The target is pyridoxamine 5'-phosphate oxidase from Prauserella marina.

Target sequence: MEQVDDRTALRLLSSVAYGRLAYSRHALPTIRPVNHLLDNGNILVYSRIDDGLDGAAGQIVAYEADSIGTAGELDWNVVVTGKAQLVGDDLAAAWFTKLLGIGAGPEPGTVLRISAELVAGYALPGEPG

Starting antibody Fv, with its heavy chain (HC) and light chain (LC) each numbered sequentially: VH: DVQLQESGPSLVKPSQTLSLTCSVTGDSGISSVRSWIRKFPGNRLEYMGYVLFEKDNDYNPSLKSRISITRDTSKNQYYLDLNSVTTEDTATYYCANIYFNYWGQGTLVTVSA VL: DIVLTQSPATLSVTPGNSVSLSCRASQSIDRSLHWYQQKSHESPRLLIKFATKLESGIPSRFSGSGSGTDFTLSINSVETEDFGMYFCQQMEELPLTFGGGTKLEIK

This is the structural model for those sequences.
């Protein structure tokens, strides 16, 4: 696989709905699968599973997405490193679920914004971007 | 820092397909979703729909039989196709992000024989 | 579809005076209402989100109020740059819908 530029990497990231958030919890590395959206280069991540994502707020986190869920093979992957901030607007969480068609659970989900401060993307030759 | 630019024909004949492109530039212009809106003469705004990711769409039911909104991830471009246009489709067409806090400049499309 | 009714259709005002613009929804939309300004030959600009929250970069003379079905955009001490069209928009349910607009013009 070849390294792609940051814009190509973010375009690939924006084409899929899922990724993996890596952060520290209780001084241990933790990985959680989450839904995401890009909006004007900002990565928004959502999880209804638990409130553990609010523990990532204020950290520098890593976020990974890849082609496996759509292609069944690792044709590309992207890792973004940046600061995670809690989105304090409950309507943002509800709007996120409307876009993804995810039914609301008994409790509202958590939305984090991740700044794309470092971007590393890799794709097979001839992949889009 | 985000620039959206609509482009395409300014004049289309009735029964033809109206095809427009939304081009995105700037460091933070990459989005998983892009919306299309139009403004008719007389200042009425109509949400047309969006494309999410590569191929997930939501369309205004009033347009569902005639509209297609698509994306080319490699070019960071978004496309609007509206089939079988009539003079009632004369409008200024805009692309926008999902929160509608950033809009393109708009392109006027006139449908006339 | 949720219908948004804006009134008045046209509002004439002398600069320096204050105005209020109304938007009424056909069913409750809680606070999922946004306000836009559109000047001649320009694209719409977001002013107020979620009924009351001022968008970054918007002058503080703009404010929004209301919830449920009745919403108001207020402009204190109108300036000459404020003349143009104002639209409300709901994001409670799809399809997203806009109000018919209020034209703010110089008296």

All structures and effects on binding described here come from computation, and none has been measured in an experiment.

The first mutant is HC Ser32Phe, in CDR-H1. The serine lies against the target's Leu37 and hydrogen-bonds to the backbone of Leu38 through both its side chain and its own backbone. Predicted binding is much weaker, and the starting sequence remains the working design. The model finds no reliable placement for the mutant. A phenyl ring probably cannot fit this close to a target strand, and it has no hydroxyl to offer.

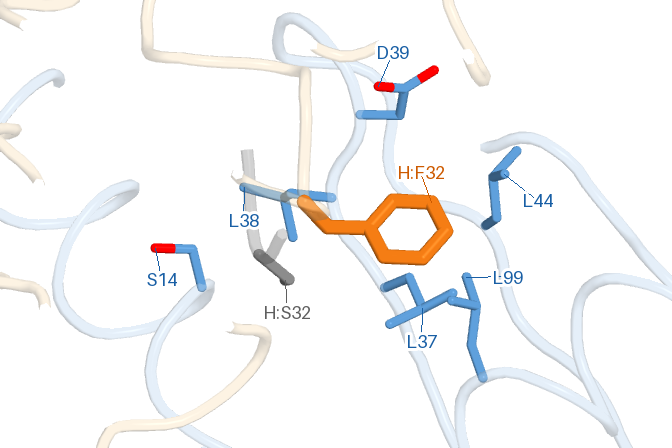
HC Ser32Phe laid onto the earlier pose near target Leu37 and Leu38, with the old side chain gray, the new one orange and target residues blue. Dashes in these pictures mark polar contacts in a single prediction; the text follows the consensus of the predictions, so the two can differ.

HC Asn97Leu changes a CDR-H3 residue that only grazes the target's Asp39 and Asn40. This mutant is less likely to bind, by the model, and is set aside. Its pose is uncertain. Such faint contacts explain little, though the asparagine may help shape its loop or suit these polar neighbors.

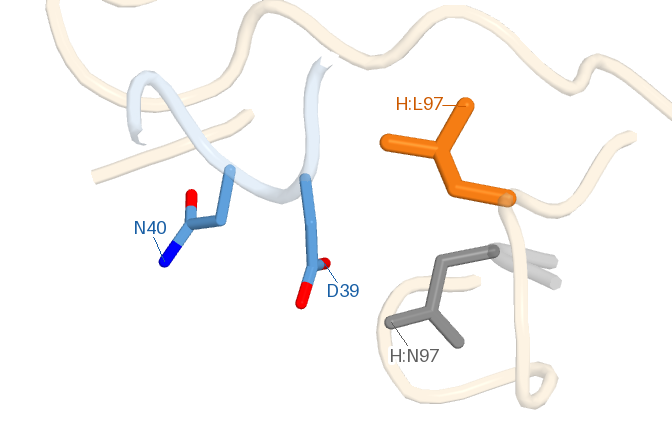
HC Asn97Leu beside target Asp39 and Asn40.

HC Phe53Tyr + LC Phe50Tyr adds a hydroxyl to two rings. HC Phe53, in CDR-H2, sits against the target's Ser15, Val16, Ala17, Leu37 and Leu100, while LC Phe50, in CDR-L2, rests on Asp89 and Leu91. Predicted binding is improved, and the pair enters the working design. HC Tyr53 keeps the same packing and adds a hydrogen bond to the backbone of the target's His36. LC Tyr50 holds on to Leu91 but leaves Asp89, and HC Glu54 stops touching Ser15. The new hydrogen bond is a plausible source of the gain, but this mutant cannot separate the two mutations.

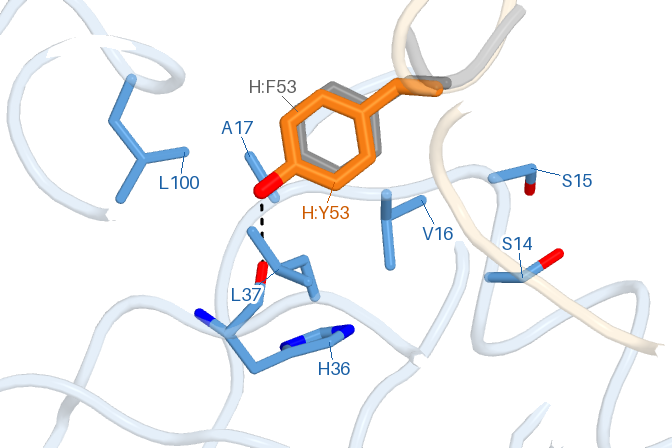
HC Phe53Tyr among target Ser15, Val16, Ala17, His36, Leu37 and Leu100.

Next comes HC Ser32Asp. In the working design, the serine hydrogen-bonds to the target backbone at both Ser14 and Leu38 and packs against Leu37. Predicted binding is sharply reduced, so serine stays. The aspartate still hydrogen-bonds to Ser14 and Leu38, and HC Tyr99 and LC Lys49 gain contacts around the target's Leu91. However, HC Ile30 loses Arg7, and HC Tyr53 loses Ser15 and Val16. Fitting a larger, charged group into this snug site probably costs more than its hydrogen bonds return.

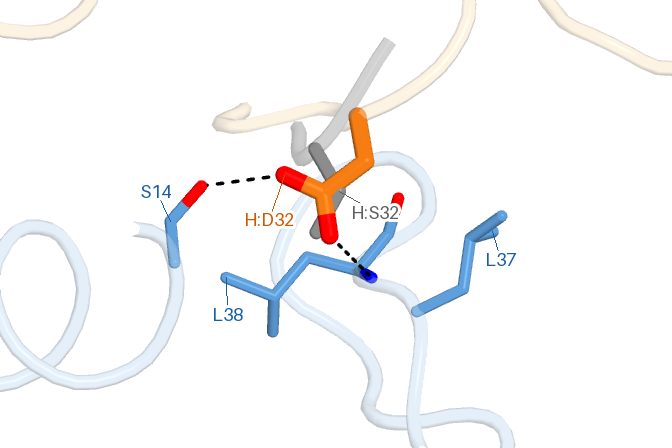
HC Ser32Asp with target Ser14, Leu37 and Leu38.

LC Glu92Asp shortens a CDR-L3 residue whose backbone hydrogen-bonds to the target's Lys98. Predicted binding is essentially unchanged, and the working design keeps glutamate. Aspartate makes the same bond, as one might expect when the contact uses the main chain and the charge is conserved.

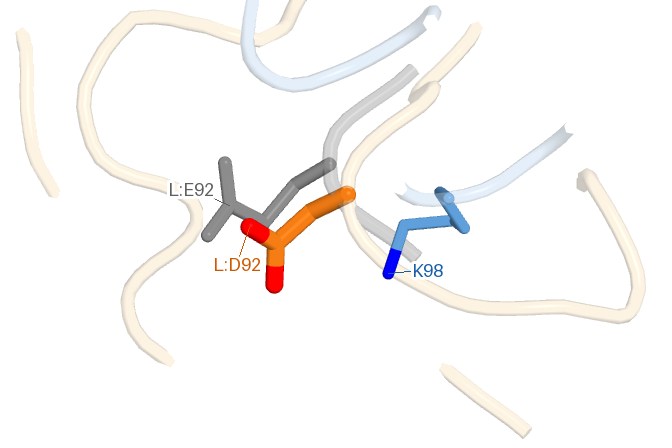
LC Glu92Asp next to target Lys98.

HC Tyr53Ser removes the ring that spans the target's Ser15 to Ala17, Leu37 and Leu100 and bonds to the His36 backbone. The mutant is far less likely to bind, by the model, and is dropped. No dependable pose emerges. Serine retains a hydroxyl, but it is presumably too short to reach His36 or fill the space the ring leaves.

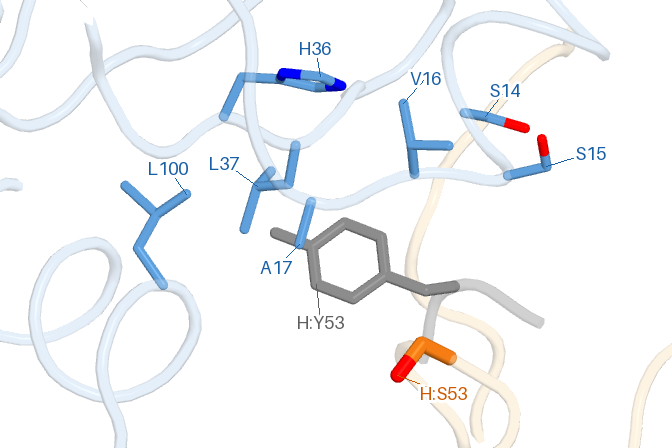
HC Tyr53Ser near target Ser15, Val16, Ala17, His36 and Leu37.

HC Ser32Trp puts the largest side chain where serine touches the target's Ser14, Leu37 and Leu38. Predicted binding is much weaker, and the working design stands. The model cannot settle on a complex, which fits the idea that this site has no room for a ring.

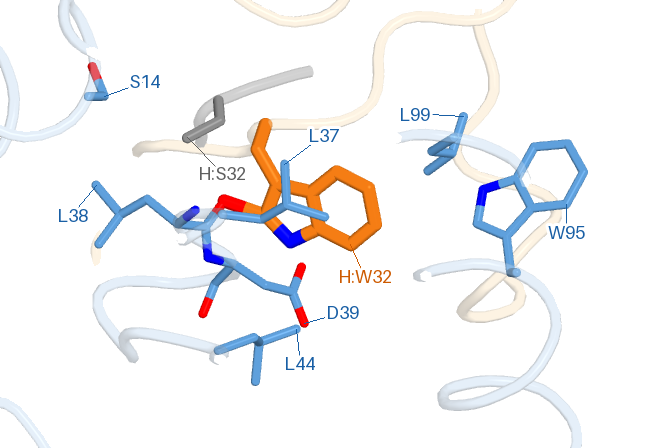
HC Ser32Trp with target Ser14, Leu37, Leu38 and Trp95.

HC Ser32Pro tries a compact residue in place of the same serine, with its bonds to the target's Ser14 and Leu38. Here predicted binding is greatly reduced, and the mutation is discarded. Again there is no trustworthy pose. Proline lacks both a hydroxyl and a backbone NH, and it constrains the loop, so modest size alone is probably not enough.

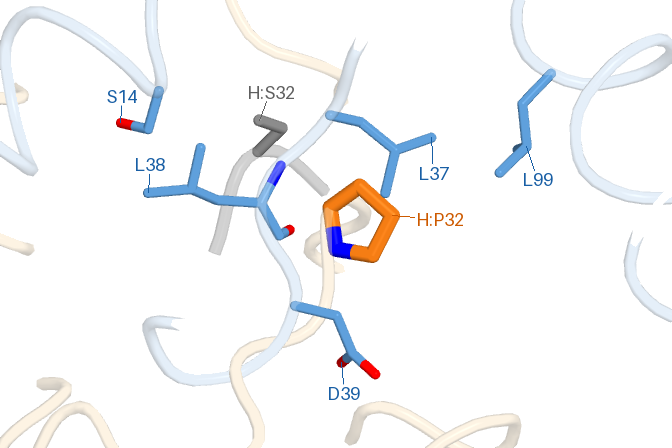
HC Ser32Pro laid onto the earlier pose near target Ser14, Leu37 and Leu38.

HC Ser32Met offers a flexible, unbranched side chain where serine meets the target's Leu37 and the backbone of Ser14 and Leu38. By the model, this mutant is much less likely to bind, so serine is retained. Methionine makes no consistent contact with the target, and HC Tyr53 loses Ser15. Flexibility apparently cannot make up for extra length and a missing hydroxyl.

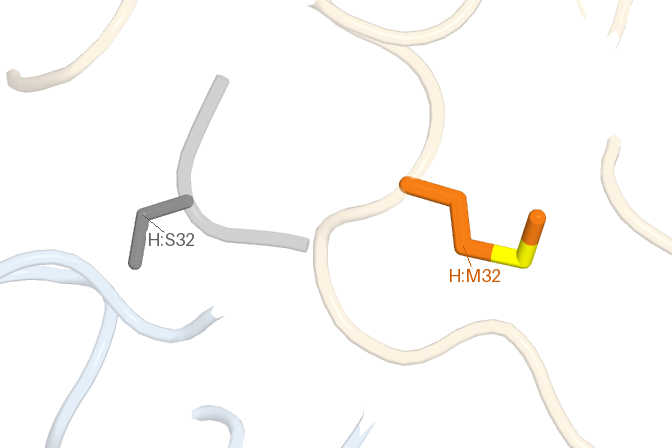
HC Ser32Met, with the earlier binder laid onto the new pose.

HC Gly29Leu adds a side chain at a CDR-H1 position that only brushes the target's Asn40. Predicted binding is stronger, and the leucine joins the working design. It makes little contact with Asn40 itself, and the changes appear elsewhere. HC Asp27 now meets the target's Arg7, and HC Tyr99 meets Leu91 and Ala92, while HC Arg71 loses a bond to the Ser14 backbone and HC Ile98 leaves Leu99. The benefit may be indirect, since replacing a flexible glycine can steady a loop.

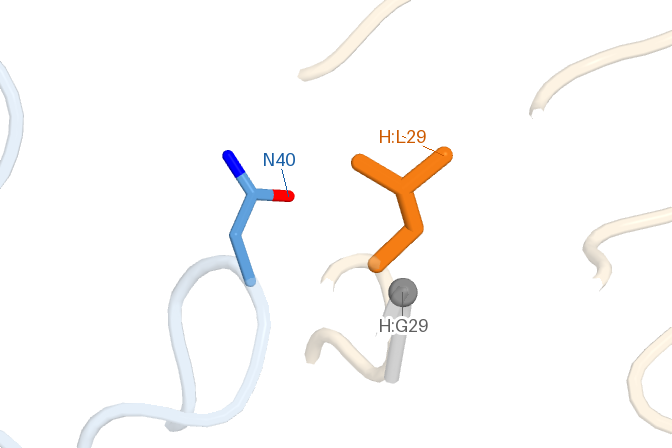
HC Gly29Leu beside target Asn40.

LC Lys49Met removes the charge from a framework residue that lies against the target's Leu91. Predicted binding stays about the same, and lysine is kept. The methionine hardly reaches Leu91, but LC Met91 comes into contact with it, perhaps offsetting the loss.

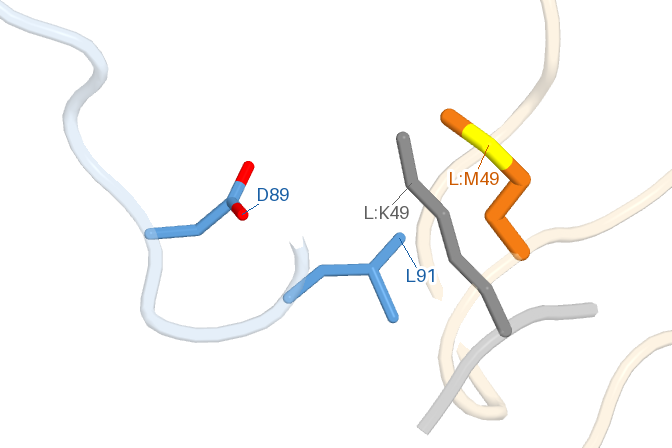
LC Lys49Met near target Asp89 and Leu91.

LC Tyr50Phe restores the original residue where tyrosine now rests on the target's Leu91 and Ala94. Predicted binding is improved, and the reversion is carried forward. Phenylalanine keeps those contacts and adds Asp89 and Asp90. Elsewhere, HC Ile30 and HC Ser32 pack against the target's Leu38, and HC Tyr50 meets Trp95 as LC Leu96 leaves it. The plain ring seems to settle better at the start of this helix. That also suggests the earlier double mutant owed its gain to HC Tyr53.

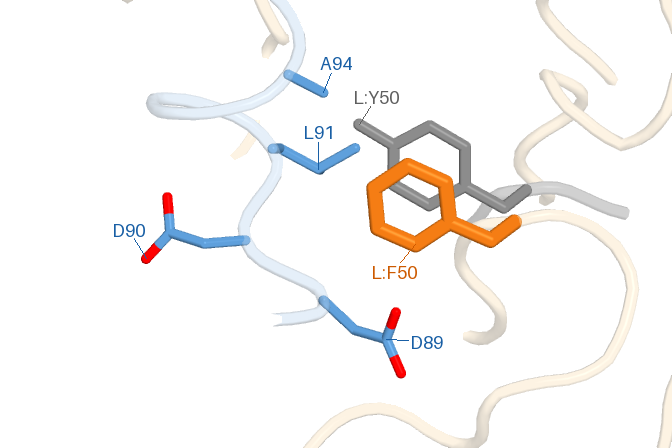
LC Tyr50Phe with target Asp89, Asp90, Leu91 and Ala94.

HC Asp27His alters a CDR-H1 residue that touches the target's Arg7. There is no appreciable change in predicted binding, and aspartate remains. Histidine touches Arg7 too. The aspartate had no modelled salt bridge to lose, so its charge probably contributes little here.

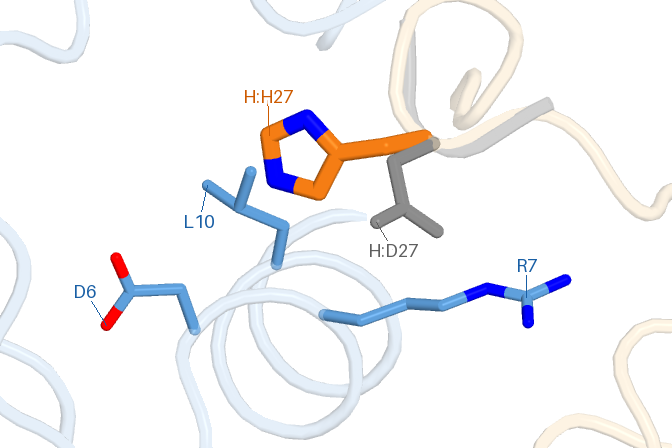
HC Asp27His near target Asp6, Arg7 and Leu10.

HC Tyr53Ile substitutes a branched aliphatic side chain for the ring that covers the target's Ser15 to Ala17 and Leu37 and bonds to His36. Predicted binding is far weaker, and the working design keeps tyrosine. Of those contacts, isoleucine retains only Ala17. HC Tyr50 gains the target's Leu100, but HC Ile30 loses Arg7, and HC Ser32 loses its Ser14 bond and its packing on Leu38. Hydrophobicity alone seems insufficient, and the site probably needs the reach and flat face of an aromatic ring.

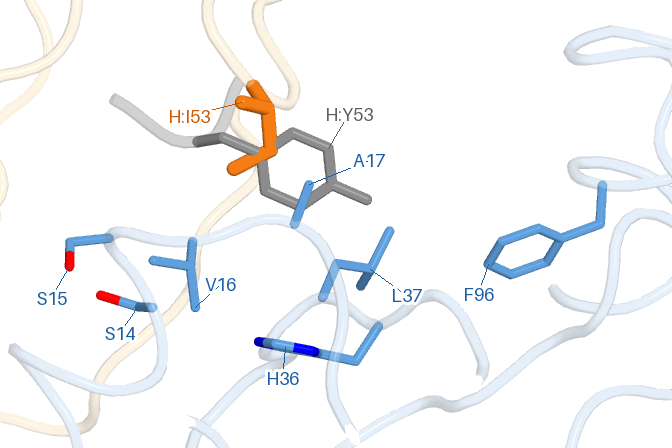
HC Tyr53Ile among target Ser15, Val16, Ala17, His36 and Leu37.

HC Asn97Thr + LC Lys49Arg combines two fairly conservative mutations. The asparagine skims the target's Asp39 and Asn40, while the lysine packs against Leu91 and now also hydrogen-bonds to the Asp89 backbone. Predicted binding is strongly reduced, and neither mutation is adopted. Arginine reproduces the lysine's contacts, threonine skims only Asn40, and LC Leu96 regains the target's Trp95. These small shifts do not account for the drop. The earlier leucine result casts suspicion on HC position 97, but neither mutation is tested alone.

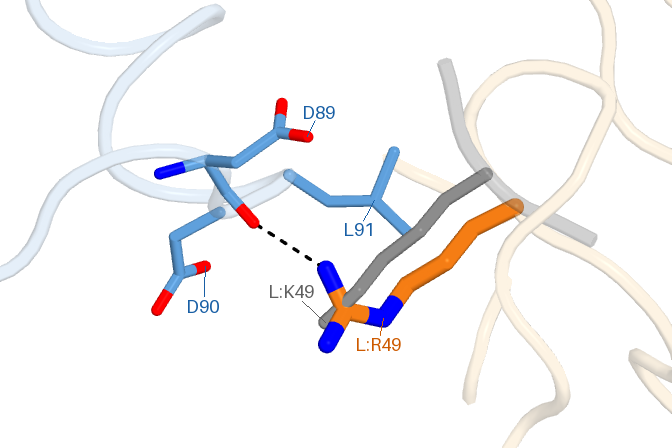
LC Lys49Arg near target Asp89, Asp90 and Leu91.

HC Leu52Asn places a polar side chain of similar size where CDR-H2 presses against the target's Leu99. The model finds this mutant much less likely to bind, so leucine stays. The complex has no well-defined pose. An amide is probably a poor substitute in a nonpolar contact between leucines.

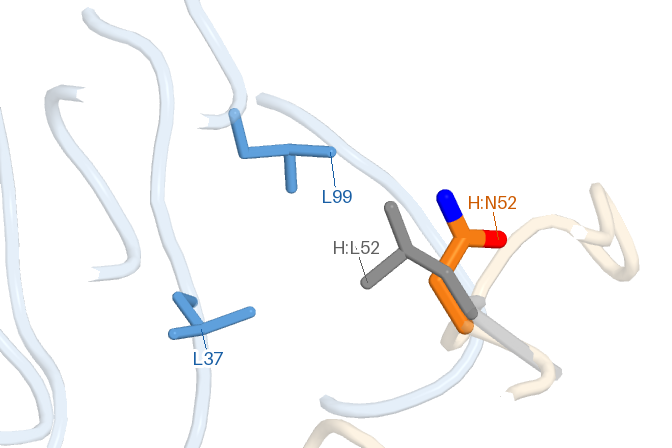
HC Leu52Asn laid onto the earlier pose near target Leu37 and Leu99.

The best design overall is the starting antibody with HC Gly29Leu + HC Phe53Tyr. Its predicted binding is much stronger than at the start, and its interface is modelled with confidence.

Final sequence: VH: DVQLQESGPSLVKPSQTLSLTCSVTGDSLISSVRSWIRKFPGNRLEYMGYVLYEKDNDYNPSLKSRISITRDTSKNQYYLDLNSVTTEDTATYYCANIYFNYWGQGTLVTVSA VL: DIVLTQSPATLSVTPGNSVSLSCRASQSIDRSLHWYQQKSHESPRLLIKFATKLESGIPSRFSGSGSGTDFTLSINSVETEDFGMYFCQQMEELPLTFGGGTKLEIK

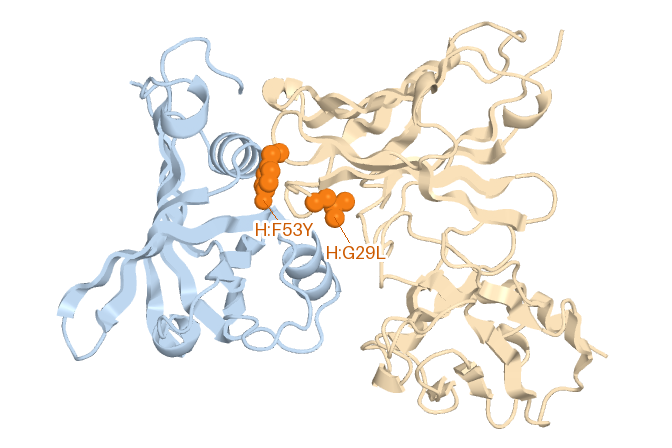
The whole final complex, with the target pale blue, the antibody pale orange and side chains that differ from the start as orange spheres.

The predictions favor a binder that holds the target's Leu37 to Gly41 stretch closely with CDR-H1. HC Ile30, HC Ser31 and HC Ser32 supply hydrogen bonds there, and the isoleucine also covers the helix bearing Arg7, Leu10 and Arg11. HC position 32 favors small, neutral serine over every bulky, charged or rigid replacement tried. HC position 53 favors an aromatic ring against the target's Ser15 to Ala17 and Leu37, preferably tyrosine, which can bond to the His36 backbone. Leucine is preferred to glycine at HC position 29, possibly for loop support.

Along the target helix from Leu91 to Leu99, the predictions favor mostly nonpolar partners: LC Phe50 on Leu91 and Ala94, and HC Leu52 on Leu99. HC Tyr50, HC Ile98 and LC Met91 surround Trp95, and LC Lys53 and LC Glu92 form salt bridges with Asp89 and Lys98 at either end, although the value of these contacts is not isolated. HC Asp27His, LC Lys49Met and LC Glu92Asp are tolerated without a predicted gain. The changes to avoid are replacing HC Ser32, removing the ring at HC position 53, making HC Leu52 polar and, despite its faint contacts, disturbing HC Asn97.